User: A tyrosine on one strand of this target sits among several side chains of a nanobody. The target is a Streptomyces protein containing a bifunctional DNA primase/polymerase N-terminal domain, and the sequence may cover just one domain.

Target: MNRETAPSWVPASGHALRHAGIHFDAVRIEGILGEQAAYELLQFTDFQAGPIVREDTGARSVYFLLPPQTAAAYRWPAGARALSRDAGCAAYVGVPALEGATLPLRWQSRPTAEVPYVDGGLLHEMVGRAVRAVR

Starting nanobody: EVQLVESGGRLVRTGGSLRLSCAASGFTVSSHTMGWFRQAPGKEREVVAAINGGDGSTWHADFVKGRFTISRDNAKNTVYLQMNSLKPEDTAVYYCAAEADGRNSYIFDYWGQGTQVTVSS

This is the structural model for those sequences.
Amino acid sequence: MNRETAPSWVPASGHALRHAGIHFDAVRIEGILGEQAAYELLQFTDFQAGPIVREDTGARSVYFLLPPQTAAAYRWPAGARALSRDAGCAAYVGVPALEGATLPLRWQSRPTAEVPYVDGGLLHEMVGRAVRAVR
Amino acid sequence: EVQLVESGGRLVRTGGSLRLSCAASGFTVSSHTMGWFRQAPGKEREVVAAINGGDGSTWHADFVKGRFTISRDNAKNTVYLQMNSLKPEDTAVYYCAAEADGRNSYIFDYWGQGTQVTVSS
């Protein structure tokens, strides 16, 4: 997906903070569980997983971007947190540009016209596999 | 007993400058992501700037780019918002916020009571 076809919420350069629950919901999964879940999802989908953002520093979280208002449909295990619109907290996700210098954020998987979001049900299943794999 | 107390909001003329302060207690500003938000009447609250608790990197919204700068003074446990080239559109209540997730994320759970900034033409 080039810049002319990128979703409106993807910045032209660097990275931007986007309020979860507006253009997308997110599931944040930390550390090795997040890495394993991304691996499972990419393998299962033949690398057509939808948007996955990695944070290369700190907790090394992985952010899976779901259609808005869909993350709460599932119960997520410890280490995973659904981010959507919440009256009591303002949750923002860092979204990198498709090109240029964006560290510490990068796309592990980009949105495409064919797969503009990660499928929430599929992610939920892959997270279940990841929990069992890292035991 | 986390407390965030904003100060420095007042009436200023277009083109003027102002510095807001957020004094924090109950935690250390250098170990938590801190943010400035604003809310104008009839509008939703929006993020203005953030400073990451982990590496101290900063982010600024496009609508304030080049005009506002977030910073912190660890010795005073205080976060600042330097506002230059103020416009009437910057009129709002400004809030300081802190993450409590413990992961230096941008999930803001603690809020101050706000300080009013009014920019006259």

How do the two meet?

Model: The structures and binding outcomes discussed here are all computed predictions, not measurements. Numbering runs sequentially along each chain, with no antibody scheme.

That tyrosine is target Y92, contacted by binder F37 and V47 from the framework and Y106 and F108 from CDR3. Binder Y106 and F108 also form backbone hydrogen bonds with target Y92 and A90, respectively. In CDR2, W59 rests against target A16 and L17. Salt bridges join binder E44 to target R85, binder D101 to target R28 and R81, and binder R103 to target E30.

User: What happens if the binder gets R to N at position 103 and Y to R at position 106?

Model: Predicted binding is reduced, so the starting design remains the parent sequence, the best so far. Binder R103 pairs with target E30, while Y106 lies against target L17 and Y92. The mutant cannot be placed reliably, leaving its contacts unknown, and neither substitution can be blamed alone.

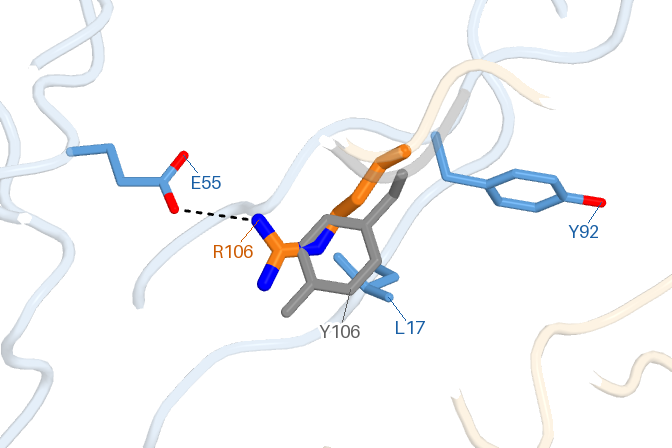
Y to R at binder position 106, with the old side chain gray, the new one orange, and target L17, E55 and Y92 blue. Only one of the repeated predictions is pictured each time, with dashes for its possible hydrogen bonds; only those that persist from model to model count as bonds in the text.

User: What about D to S at position 55?

Model: Predicted binding is essentially unchanged, and the parent sequence keeps aspartate. Neither residue makes a lasting target contact from this CDR2 position, which may be why removing the charge matters little.

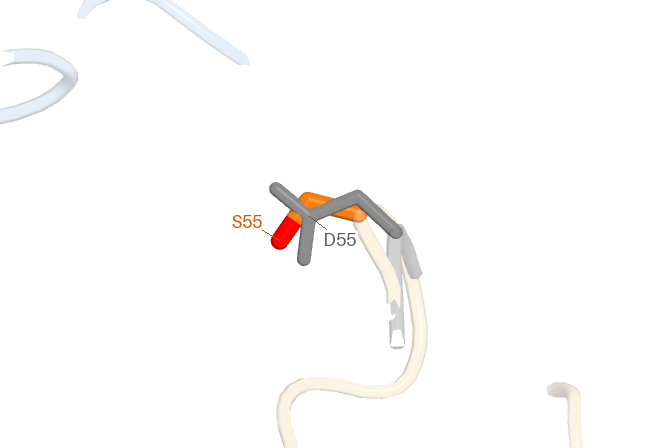
D to S at binder position 55, with no target residue near enough to draw.

User: And G to L at position 54 with D to H at position 109?

Model: This mutant outperforms in silico and becomes the parent sequence. Binder L54 reaches target T57, where glycine has no stable contact. Position 109 only grazes target G88 and C89 with either side chain, while binder I107 gains contact with C89. Leucine's added surface is a plausible reason, but the substitutions come together and share the credit.

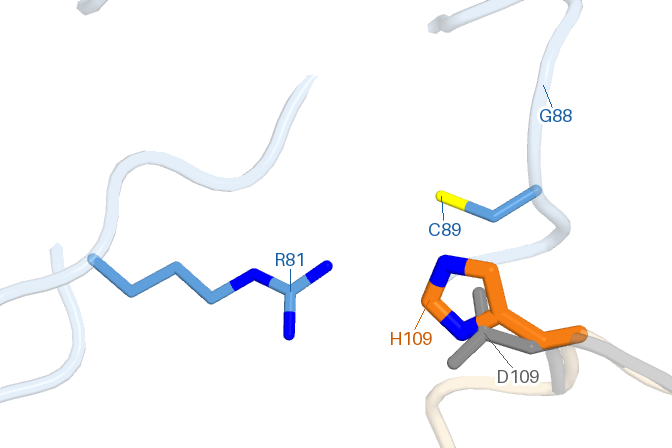
D to H at binder position 109, beside target R81, G88 and C89.

User: How do Y to F at position 106 and I to L at position 107 fare?

Model: The calculation strongly disfavors them, and neither is kept. In the parent sequence, Y106 meets target L17 and Y92, and I107 nestles among target R81, L83, C89 and A91. The mutant has no dependable placement. Removing a hydroxyl and moving a branch point look conservative, so the result suggests a precise fit at one or both positions.

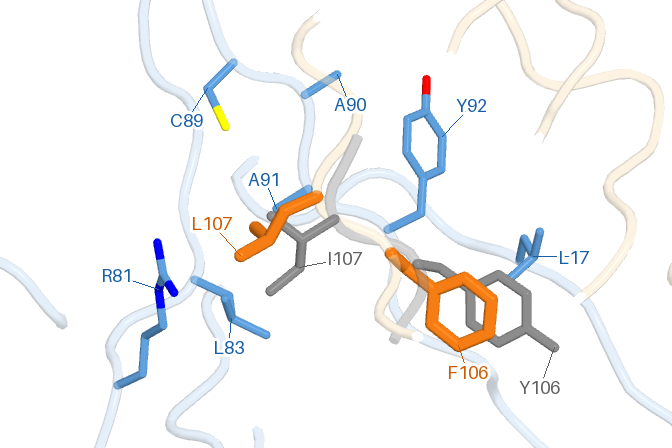
Y to F at binder position 106 and I to L at position 107, with target L17, R81, L83 and C89 through Y92.

User: What does S to I at position 57 do?

Model: Predicted affinity is higher, and I57 joins the parent sequence. Serine makes no consistent contact here, whereas isoleucine leans on target P104. Proline's ring offers a nonpolar surface, which probably suits the larger hydrocarbon side chain.

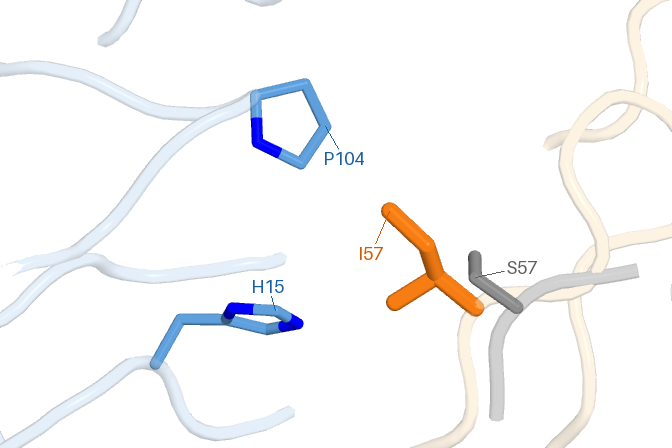
S to I at binder position 57, near target H15 and P104.

User: And S to A at position 105?

Model: It is expected to hurt considerably, so serine stays. Binder S105 brushes target R28 and Y63, while alanine brushes only R28, and the salt bridge from binder D101 to R28 disappears. The hydroxyl may help organize this part of CDR3, although such light contacts do not fully explain so large an effect.

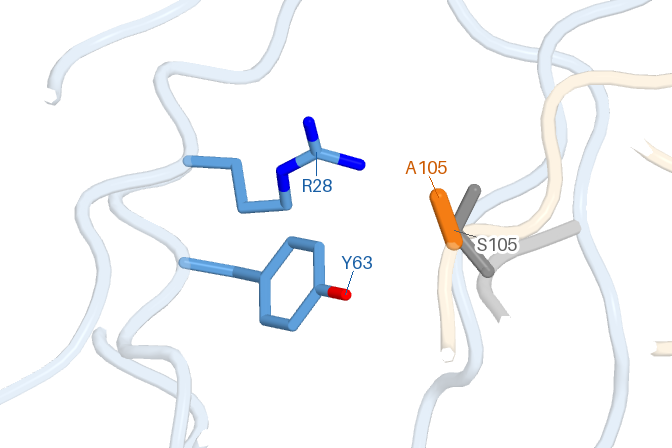
S to A at binder position 105, with target R28 and Y63.

User: What about F to Y at position 108?

Model: Predicted binding is greatly reduced, and the parent sequence stands. Binder F108 sets its ring against target Y92 and bonds through its backbone to target A90. An added hydroxyl might be awkward to accommodate there, but the mutant's placement is too uncertain to show that.

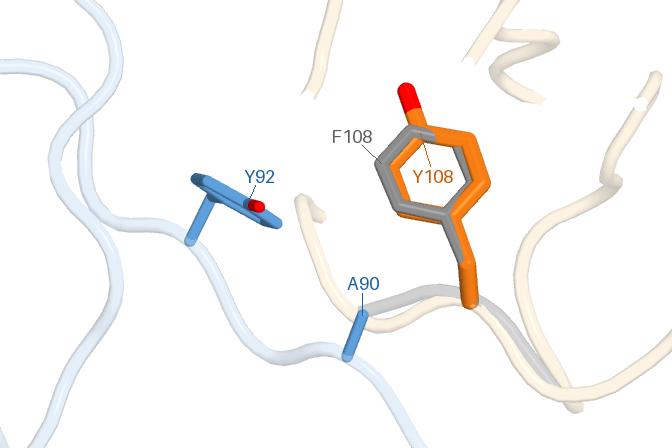
F to Y at binder position 108, overlaid on the parent sequence's pose, with target A90 and Y92.

User: Suppose I to F at position 57 comes with I to W at position 107?

Model: The pair underperforms badly in silico, so both isoleucines remain. Binder F57 keeps target P104 and adds H15, W107 meets the same R81, L83, C89 and A91 as isoleucine, and binder L54 gains target G58. These contacts do not explain the decline. One or both rings may be too bulky to fit comfortably.

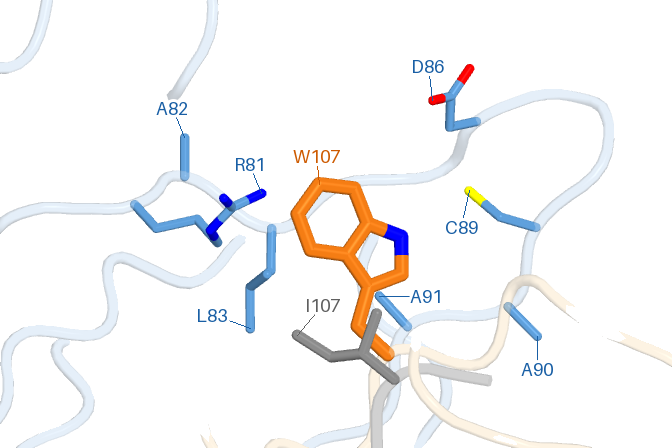
I to W at binder position 107, among target residues including R81, L83, C89 and A91.

User: What comes of Y to M at position 106 plus F to L at position 108?

Model: Predicted affinity is much lower, and the mutant is set aside. Both backbone hydrogen bonds survive, and binder L108 still meets target Y92, but M106 loses tyrosine's side-chain contacts with target L17 and Y92. Elsewhere, binder D101 loses both salt bridges, R103 shifts its packing from target E30 to R28, and N104 gains contact and a backbone hydrogen bond with target E55. This suggests that the rings, separately or together, help position the wider loop.

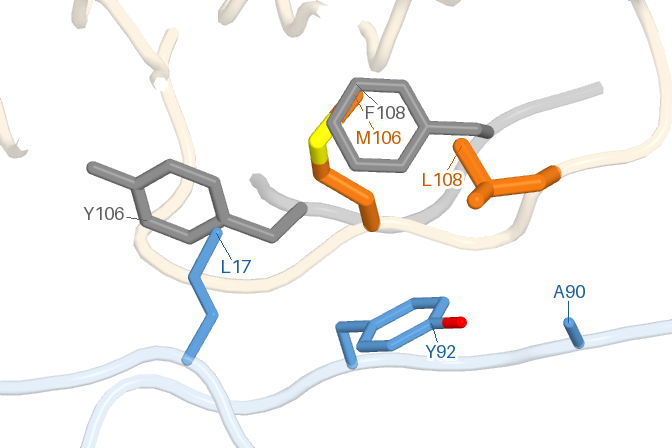
Y to M at binder position 106 and F to L at position 108, with target L17, A90 and Y92.

User: And N to G at position 104?

Model: Predicted binding is greatly improved, and G104 enters the parent sequence. Asparagine has no persistent target contact, and glycine only skims target R28 and E55. The gains appear in CDR2, where L54 now meets target G58 and A59, and D55 hydrogen-bonds to target T57. Binder R103 no longer holds its positive charge near target R28, though D101 loses its salt bridge to that residue. Glycine's backbone freedom may let the whole nanobody settle more closely.

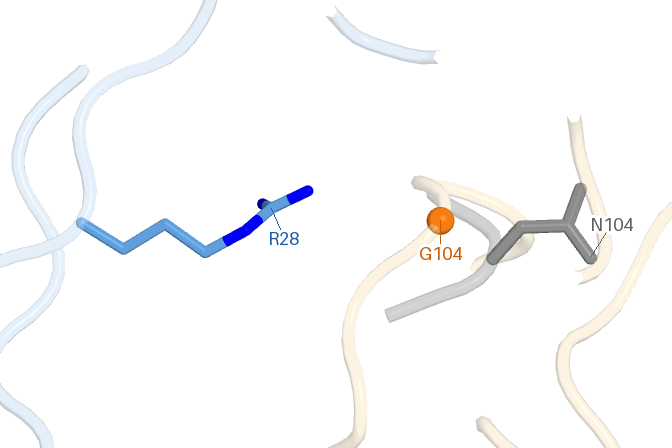
N to G at binder position 104, beside target R28.

User: What does reversing a charge do, with R to E at position 103?

Model: Predicted affinity stays about level, so arginine is retained. Binder R103 forms a salt bridge with target E30. Glutamate instead bridges to target R28 and R81 but sits near the negative E30, so gains and losses may cancel. Both make a backbone hydrogen bond to R28.

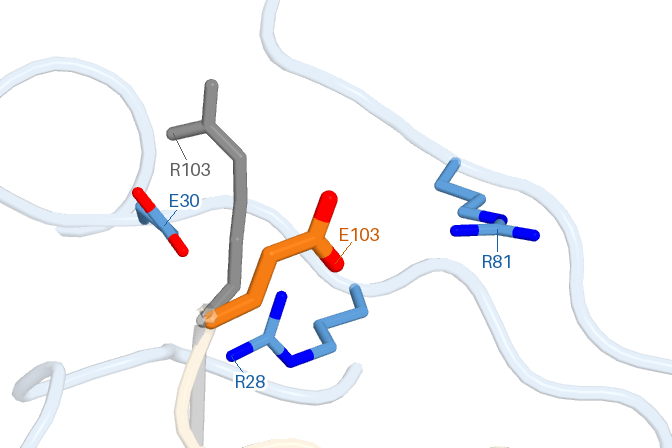
R to E at binder position 103, with target R28, E30 and R81.

User: And R to S at position 103?

Model: The calculation has no clear preference, and the parent sequence holds. Serine gives up the contact and salt bridge with target E30 but preserves the backbone hydrogen bond to target R28. Since positive, negative and small neutral residues fare alike, the side chain appears to matter little in this setting.

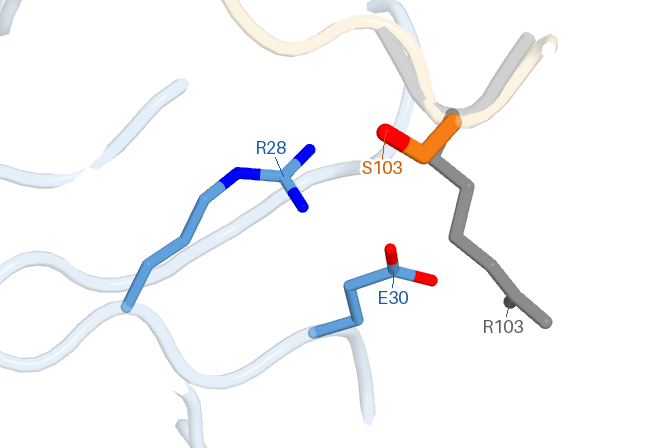
R to S at binder position 103, near target R28 and E30.

User: How about L to G at position 54 with I to V at position 107?

Model: Together they are expected to hurt a great deal, and neither carries forward. Glycine loses leucine's contacts with target G58 and A59, and binder D55 also parts from G58. Valine, one carbon smaller than isoleucine, keeps target R81, C89 and A91 but misses L83. Thinner packing in two places is a likely cause, with each substitution's share unknown.

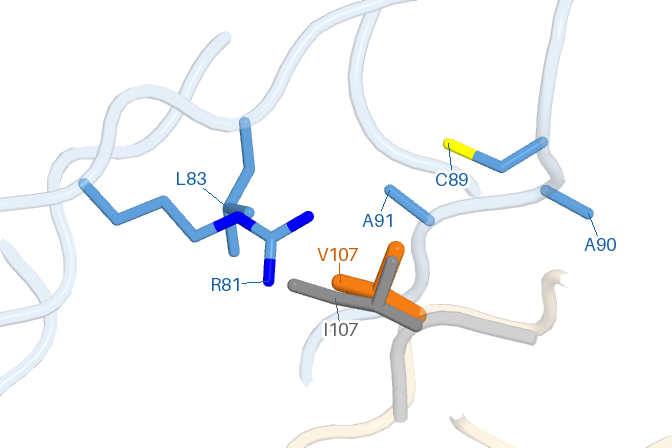
I to V at binder position 107, with target R81, L83, C89, A90 and A91.

User: What happens with Y to G at position 106?

Model: Predicted binding falls sharply, so tyrosine stays. Glycine has no side chain to replace the ring against target L17 and Y92, and its flexibility could loosen the backbone pairing with Y92. That is inference, since no trustworthy arrangement emerges for this mutant.

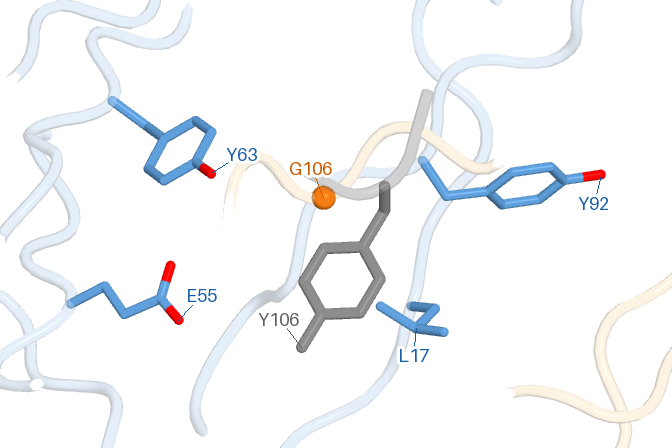
Y to G at binder position 106, with target L17, E55, Y63 and Y92.

User: How does F to Y at position 108 fare in the current parent sequence?

Model: It underperforms in silico again, by a smaller margin, and F108 is kept. This time tyrosine has a defined position, retaining phenylalanine's backbone bond to target A90 and contact with Y92, while binder D55 loses contact with target G58. The local contacts offer no clear explanation, but both results fit a site that accommodates the hydroxyl poorly.

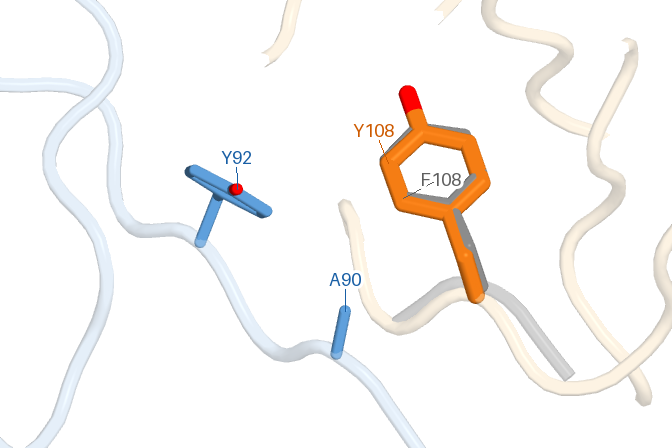
F to Y at binder position 108, beside target A90 and Y92.

User: And Y to L at position 106?

Model: Leucine is heavily disfavored by the calculation, leaving the parent sequence as it is. It preserves tyrosine's contacts with target L17 and Y92, including the backbone bond, and even adds V93. The contacts alone therefore miss the cause. Tyrosine's flat ring, its hydroxyl or both may provide a fit that a branched hydrocarbon cannot.

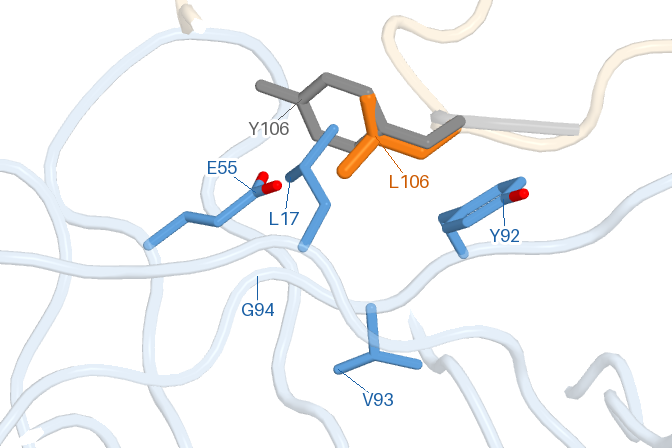
Y to L at binder position 106, with target L17, E55, Y92, V93 and G94.

User: What about D to Q at position 101 with S to N at position 105?

Model: Predicted affinity is lower, and both substitutions are dropped. Binder D101 by now has no regular target partner, and glutamine makes only glancing contact with target R81. Serine and asparagine at position 105 both rest against target R28. The contacts leave the decline unexplained, though a preference for serine's small polar side chain would also fit the alanine result.

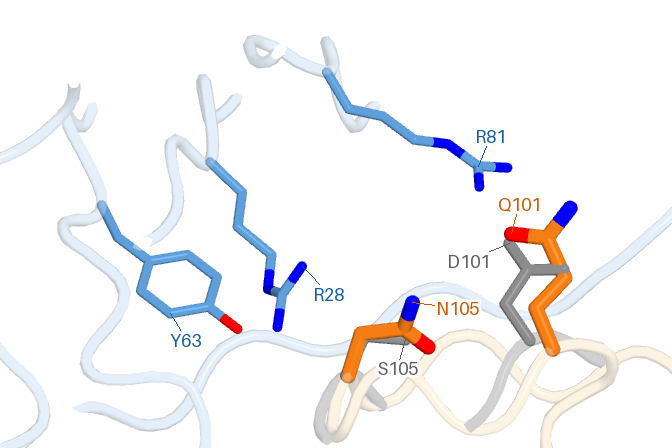
D to Q at binder position 101 and S to N at position 105, with target R28, Y63 and R81.

User: Which design comes out best overall?

Model: It is the one carrying G to L at position 54, S to I at position 57, N to G at position 104 and D to H at position 109. It far outperforms the starting nanobody in silico, and its interface is predicted with confidence.

Final nanobody: EVQLVESGGRLVRTGGSLRLSCAASGFTVSSHTMGWFRQAPGKEREVVAAINGLDGITWHADFVKGRFTISRDNAKNTVYLQMNSLKPEDTAVYYCAAEADGRGSYIFHYWGQGTQVTVSS

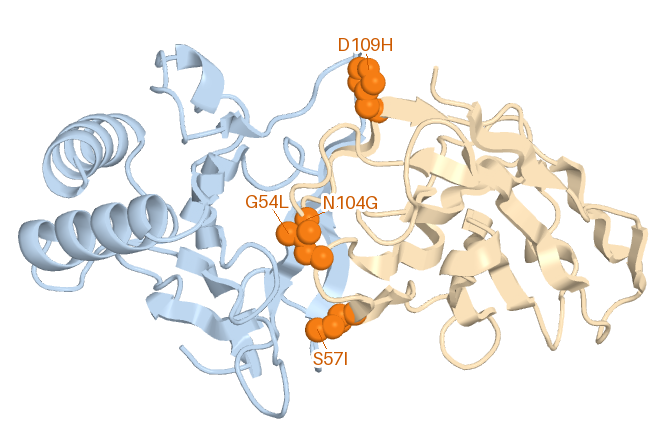
The whole final complex, with the target pale blue, the binder pale orange, and side chains that differ from the start as orange spheres.

User: So what does this target want from a binder?

Model: The predictions favor a CDR3 that pairs its backbone with target A90 and Y92 and presents tyrosine at 106, isoleucine at 107 and phenylalanine at 108. Every mutant altering that stretch underperforms, although position 107 never changes alone. Around it, binder F37, V47, W59 and W111 supply nonpolar contacts and E44 pairs with target R85, with no alternatives tested.

In CDR2, the calculation favors aliphatic side chains reaching target loops: isoleucine at 57 against P104 and, less cleanly isolated, leucine at 54 against G58 and A59. In CDR3 it prefers glycine at 104 and serine at 105, while position 103 accepts arginine, glutamate or serine.

The predictions argue against replacing Y106, adding a hydroxyl at 108 or removing the one at 105. Close fit and loop shape appear to count for more here than extra bulk or additional salt bridges.